Researcher: The target is a DUF1659 domain-containing protein from Bacillaceae: MNELTLDSRLTIVFETGTDLEGKPTYMSKHFNNIKTDVSNEVLISIVETLAPLQGYTVISSYRVNQYDLAQ

The starting minibinder is: NPSPKEEKEDREKGKEMVEDPEKRRLLERLARLIAEAFPDQREAFREFLRVILPSKVKPGSTEAVVDDVEEVFVEEIQ

The predicted pose of the binder on its target:
Amino acid sequence: MNELTLDSRLTIVFETGTDLEGKPTYMSKHFNNIKTDVSNEVLISIVETLAPLQGYTVISSYRVNQYDLAQ
Amino acid sequence: NPSPKEEKEDREKGKEMVEDPEKRRLLERLARLIAEAFPDQREAFREFLRVILPSKVKPGSTEAVVDDVEEVFVEEIQ
């Protein structure tokens, strides 16, 4: 099963300001090629450690794993 | 070409990241976590630095500052 995993990606969503209509604006940053066996706890720690190093508010973060179903 | 003031501002951000004890500790922790999570830990650390050290001038200026900061943490990221 594990050899079928093609990709693991972390996405962090930042609030970056407001647009001309006063609505919040957002930016997503994607970090590809995560080791497929690394725990989500490690990724959570990365996001928590990153947050105070930069000026935007982290609104959310999530991990996406992609699996190859080919036989 | 970027102005001298803009280059100075970018360099000061990089300098703060390595000289401020609080930010340095956070960067060291981040480097260790990245090494655990990513096979190409050097490239991953650079991607995270680009989030931390954005430059309004141009991408080339950001890359030079990223290079300077990365060299401080070479042992953590290999």
């Amino acid at each position: 099963m594990n050899e079928l995993t093609l990709d693991s990606r972390l996405t962090i969503v930042f609030e970056t300001g407001t647009d001309l209509e006063g609505k919040p604006t957002y930016m997503s940053k994607h970090f590809n090629n995560i080791k497929t066996d690394v725990s989500n706890e490690v990724l959570i720690s990365i996001v928590e450690t990153l947050a105070p190093l930069q000026g935007y508010t982290v609104i959310s973060s999530y991990r996406v794993n992609q699996y190859d179903l080919a036989q | 070409n970027p102005s001298p003031k803009e280059e100075k501002e970018d360099r000061e951000k990089g300098k703060e990241m390595v000289e401020d004890p609080e930010k340095r500790r956070l960067l060291e922790r981040l480097a260790r976590l990245i090494a655990e999570a990513f096979p190409d830990q050097r490239e991953a650390f650079r991607e995270f630095l680009r989030v931390i050290l954005p430059s309004k001038v141009k991408p080339g200026s950001t890359e030079a500052v990223v290079d300077d900061v990365e060299e401080v943490f070479v042992e953590e990221i290999q």

Where do they meet?

Modeller: The binder's second helix lies along a target helix, touching V42, I46, T49 and L53. The following binder loop meets target N33 to K35, and the third helix reaches the target's strands at F14, K29 and F31. All structures and binding outcomes here are computed predictions, not measurements.

Researcher: Binder R29, in the second helix, rests against target T49 and hydrogen-bonds to it. What does R29K do?

Modeller: The mutant ranks about level with the starting design. Lysine keeps the charge and the contact with T49 but loses the hydrogen bond, which suggests that bond contributes little.

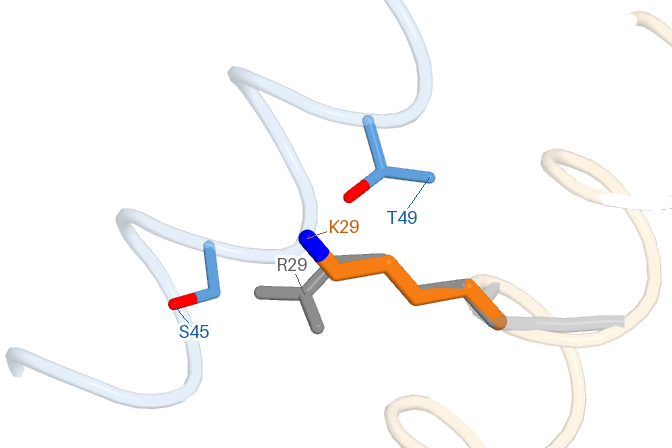
R29K beside target S45 and T49, with the old side chain gray, the new one orange and target residues blue. In every panel, a dashed line is a polar contact in that particular model; some don't hold up in repeat predictions, and the text doesn't count them.

Researcher: Binder P39 sits in the loop, against target K35. How does P39Y fare?

Modeller: There is no real change in rank. Tyrosine touches target N33, I34 and K35, forms a backbone-to-backbone hydrogen bond with N33 and bonds to the backbone of T36. Binder F38 also reaches target N32. These additions bring no predicted benefit, and the contacts do not explain why.

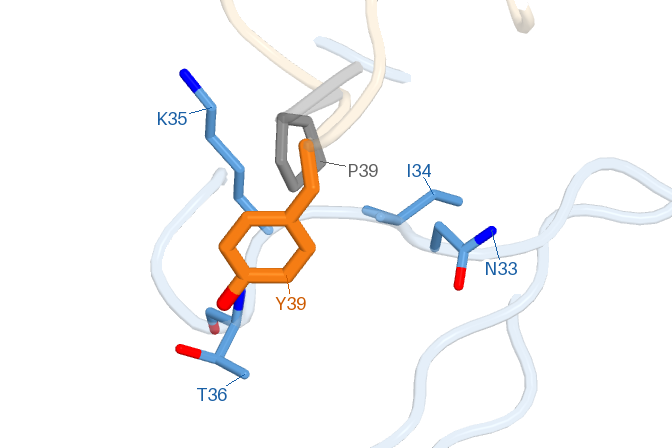
P39Y with target N33, I34, K35 and T36.

Researcher: What about P4S, in the binder's first helix, where proline has no lasting contact with the target?

Modeller: It ranks much the same. Serine makes no lasting contact either, so the position probably matters little to the interface.

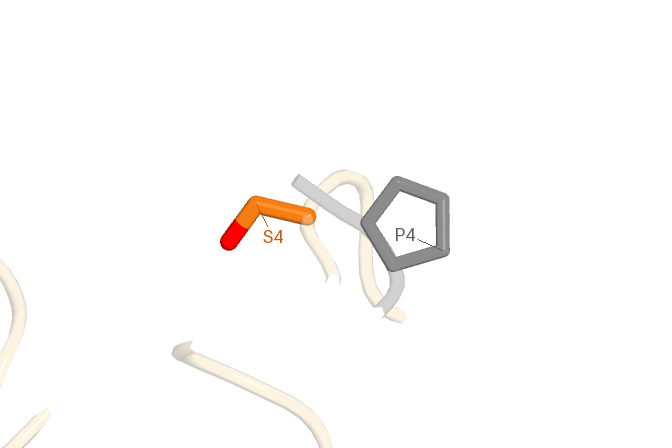
P4S, with no target residue near enough to draw.

Researcher: Binder V51, in the third helix, lies on target F14, K29 and F31. And with V51I?

Modeller: The ranking holds steady. Isoleucine keeps those contacts and adds target Q54. This largely aromatic patch seems to accept either branched hydrophobic side chain.

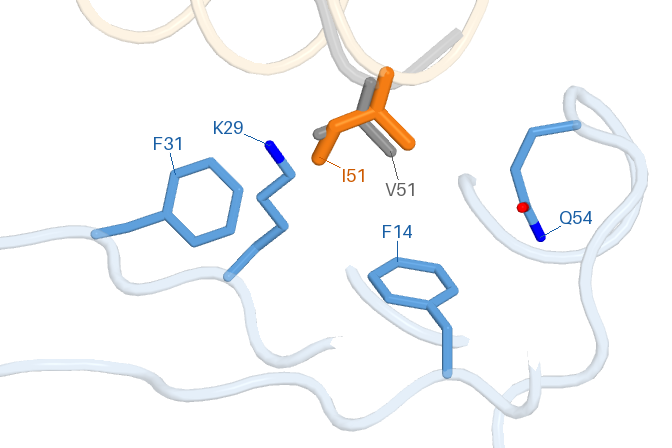
V51I with target F14, K29, F31 and Q54.

Researcher: Binder A37 ends the second helix, touching target V38 and sharing a backbone hydrogen bond with target K35. What happens with A37G?

Modeller: It ranks neither better nor worse. Glycine loses the V38 contact but keeps the backbone bond, so alanine's methyl group appears dispensable.

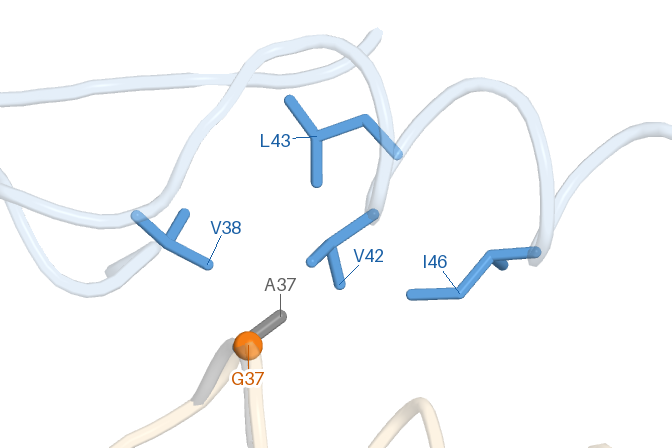
A37G with target V38, V42, L43 and I46.

Researcher: Next door, binder E36 touches target V42 and makes a backbone hydrogen bond with target K35. Where does E36D land?

Modeller: Roughly alongside the starting design. The shorter aspartate keeps the bond but no longer reaches V42, a contact that seems to count for little.

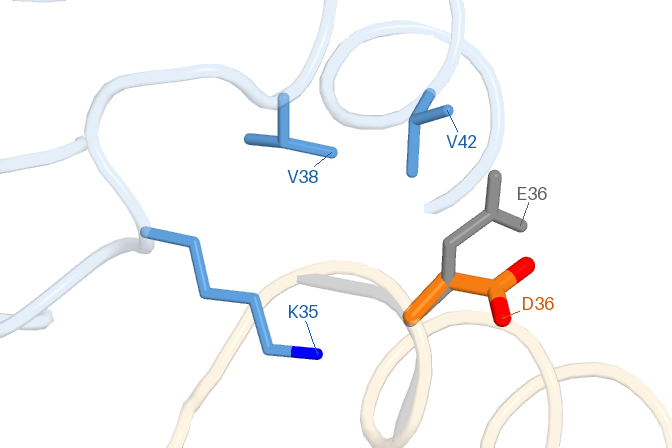
E36D with target K35, V38 and V42.

Researcher: R29M replaces the binder arginine that bonds to target T49 with an uncharged side chain. What follows?

Modeller: The rank is essentially unchanged. Methionine lies against T49 without a hydrogen bond, so positive charge does not appear necessary here.

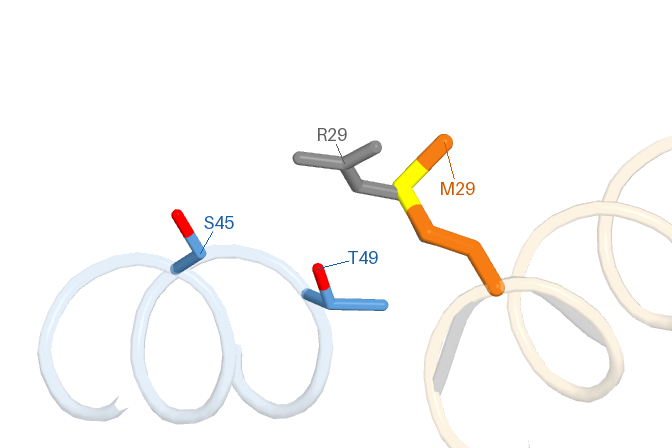
R29M with target S45 and T49.

Researcher: P39E puts an acid in place of the binder proline touching target K35. How does it compare?

Modeller: It is about even with the starting design. Glutamate touches target N33 and K35, with no salt bridge evident. Like tyrosine, it frees a backbone NH that proline lacks, and a backbone bond to N33 appears. Binder F38 gains target N32, while binder E36 loses its bond to K35. The gains and the loss may cancel, or may all be minor.

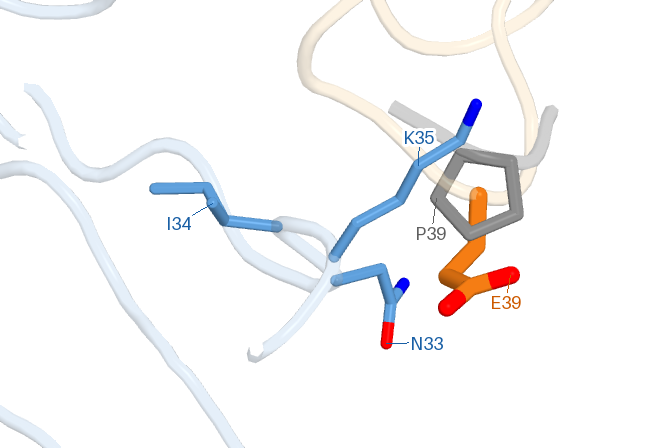
P39E with target N33, I34 and K35.

Researcher: Binder K56, in the third helix, makes no lasting target contact. What does K56Q do?

Modeller: This mutant ranks better and becomes the running best. Glutamine hydrogen-bonds to the backbone of target L53, at the end of the target helix. Backbone carbonyls at a helix end often lack partners, and a neutral amide can supply one. That is a plausible reason, though removing the charge may also help.

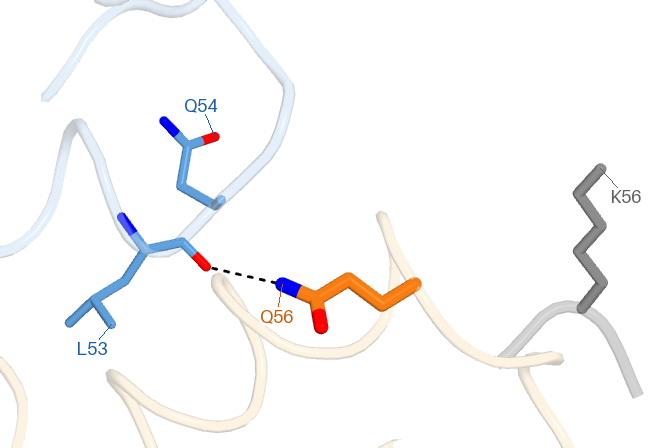
K56Q with target L53 and Q54, the old binder laid onto the new pose.

Researcher: With K56Q carried forward, binder R29 still touches and bonds to target T49. What about R29S?

Modeller: It ranks about the same as the running best. Serine only grazes T49, so even close contact seems optional at this position.

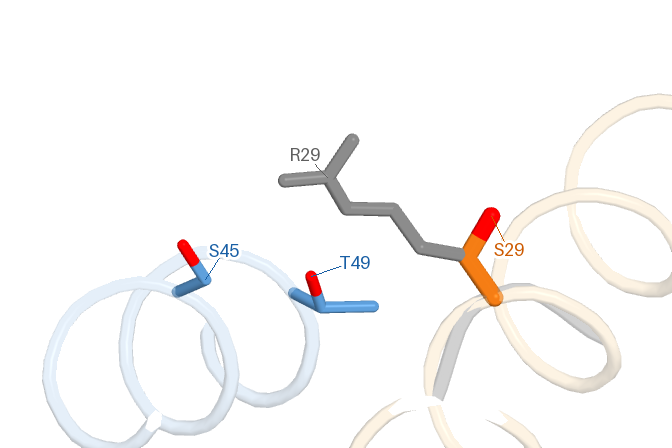
R29S with target S45 and T49.

Researcher: Now E36D is made alongside K56Q, shortening the binder glutamate that touches target V42 and bonds to K35. What is the result?

Modeller: The rank stays close to the running best. As before, the backbone bond survives and the V42 contact goes, apparently at little cost in either background.

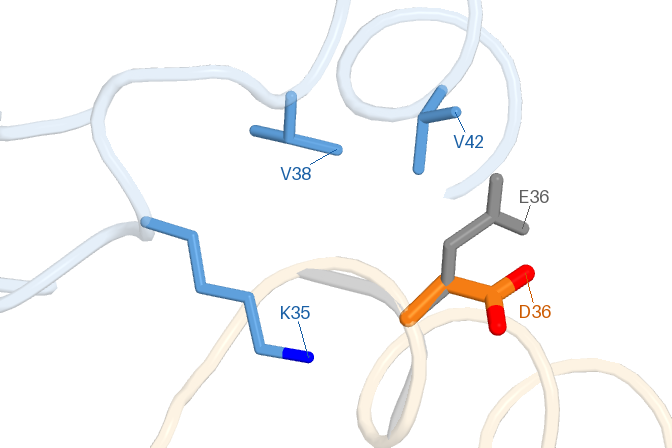
E36D with target K35, V38 and V42.

Researcher: E16K reverses a charge in the binder's first helix, where glutamate has no regular target partner. How does it rank?

Modeller: Much like the running best. Lysine finds no partner either, so this charge is probably too remote to matter.

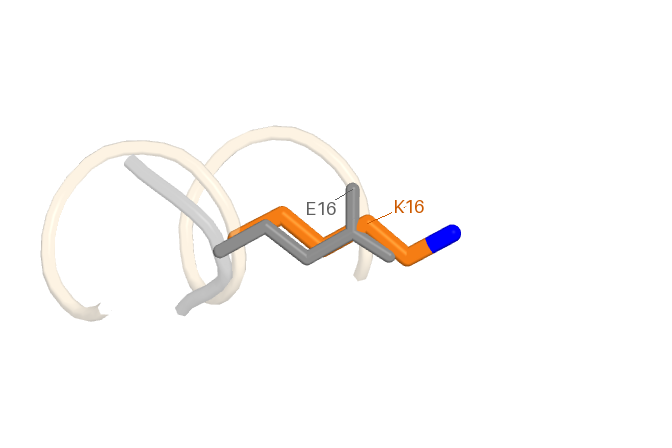
E16K, with no target residue close enough to show.

Researcher: And E36R, reversing the charge of the binder residue that touches target V42 and bonds to K35?

Modeller: The ranking scarcely moves. Arginine keeps the V42 contact but loses the backbone bond, the opposite of aspartate. Neither contact looks essential alone, and either charge seems acceptable.

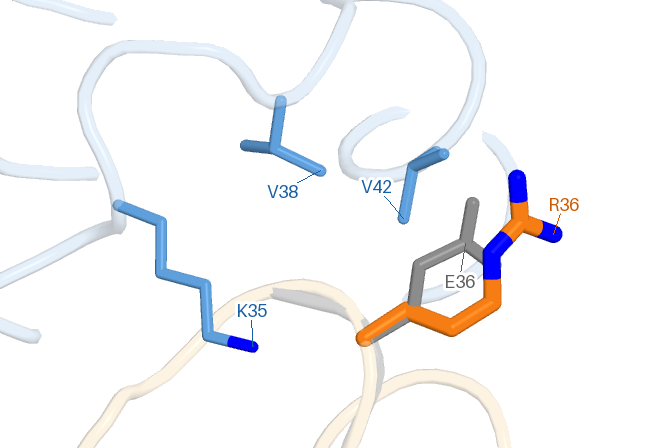
E36R with target K35, V38 and V42.

Researcher: What does R29T make of the binder position where arginine touches and bonds to target T49?

Modeller: It ranks on a par with the running best. Threonine touches T49 without the bond. Lysine, methionine, serine and threonine all substitute here, which points to a permissive position.

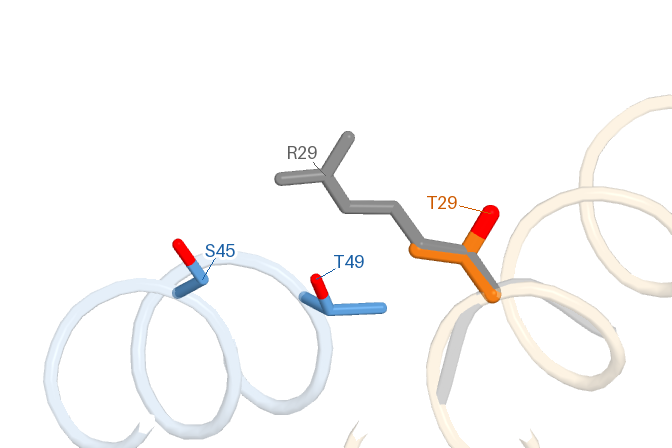
R29T with target S45 and T49.

Researcher: Binder P54, in the third helix, has no sustained contact with the target. How does P54I do?

Modeller: It ranks better, giving a new running best that carries both K56Q and P54I. Isoleucine settles against target M27 and Y56, and binder I52 gains a contact with target Q54. The likely benefit is hydrophobic contact with the methionine and the tyrosine ring. Removing a proline may also let the helix sit more favorably, and this mutation cannot separate the two effects.

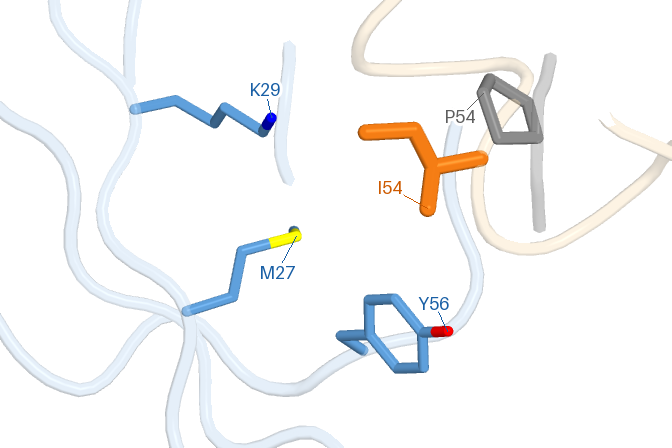
P54I with target M27, K29 and Y56.

Researcher: Binder A35, in the second helix, makes a backbone hydrogen bond with target K35. What about A35Q?

Modeller: The rank is about that of the running best, so the mutation is not kept. The bond remains and glutamine adds no contact, suggesting that this position works through its backbone.

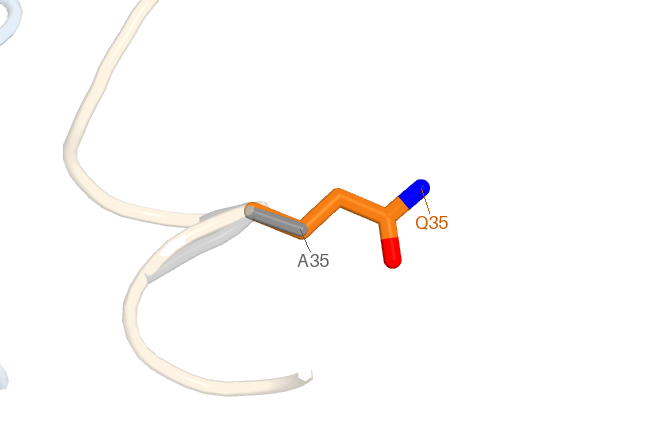
A35Q, with no target residue within drawing range.

Researcher: Which design is best overall?

Modeller: The one with K56Q and P54I. It ranks far better than the start, and its predicted interface is confident. In it, binder S55 also touches target G55 and Y56 and hydrogen-bonds to the G55 backbone.

Its sequence is: NPSPKEEKEDREKGKEMVEDPEKRRLLERLARLIAEAFPDQREAFREFLRVILISQVKPGSTEAVVDDVEEVFVEEIQ

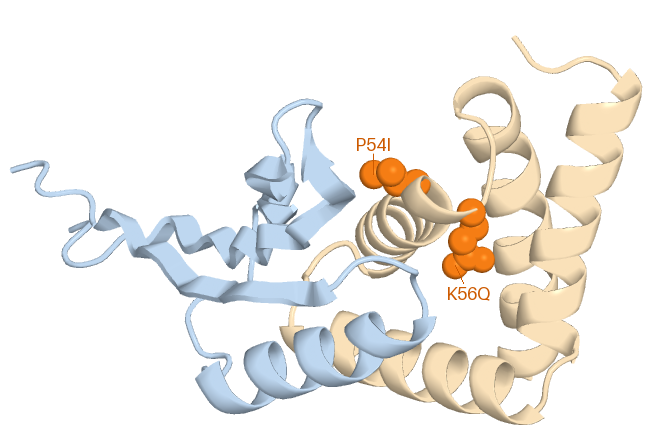
The final complex, with the target pale blue, the binder pale orange and side chains that differ from the start as orange spheres.

Researcher: So what does this target want from a binder?

Modeller: The modelled core is hydrophobic. Binder L26, L27, L30 and L33 line the target helix, while binder F38, F48, V51 and I52 cover target F31 and neighbors such as I34, F14 and L50. Apart from V51, where isoleucine serves equally, these go unmutated, so their importance is inferred from contacts.

The predictions favor extending that interface along the third helix, with a branched hydrophobic side chain at binder position 54 for target M27 and Y56, and a neutral hydrogen-bonding amide at binder position 56 for the target L53 backbone. They favor avoiding proline at the former and lysine at the latter. Binder positions 29, 35, 36, 37 and 39 tolerate the substitutions tried without gain, as do the remote positions 4 and 16, so an added contact alone is no reason to expect a better design.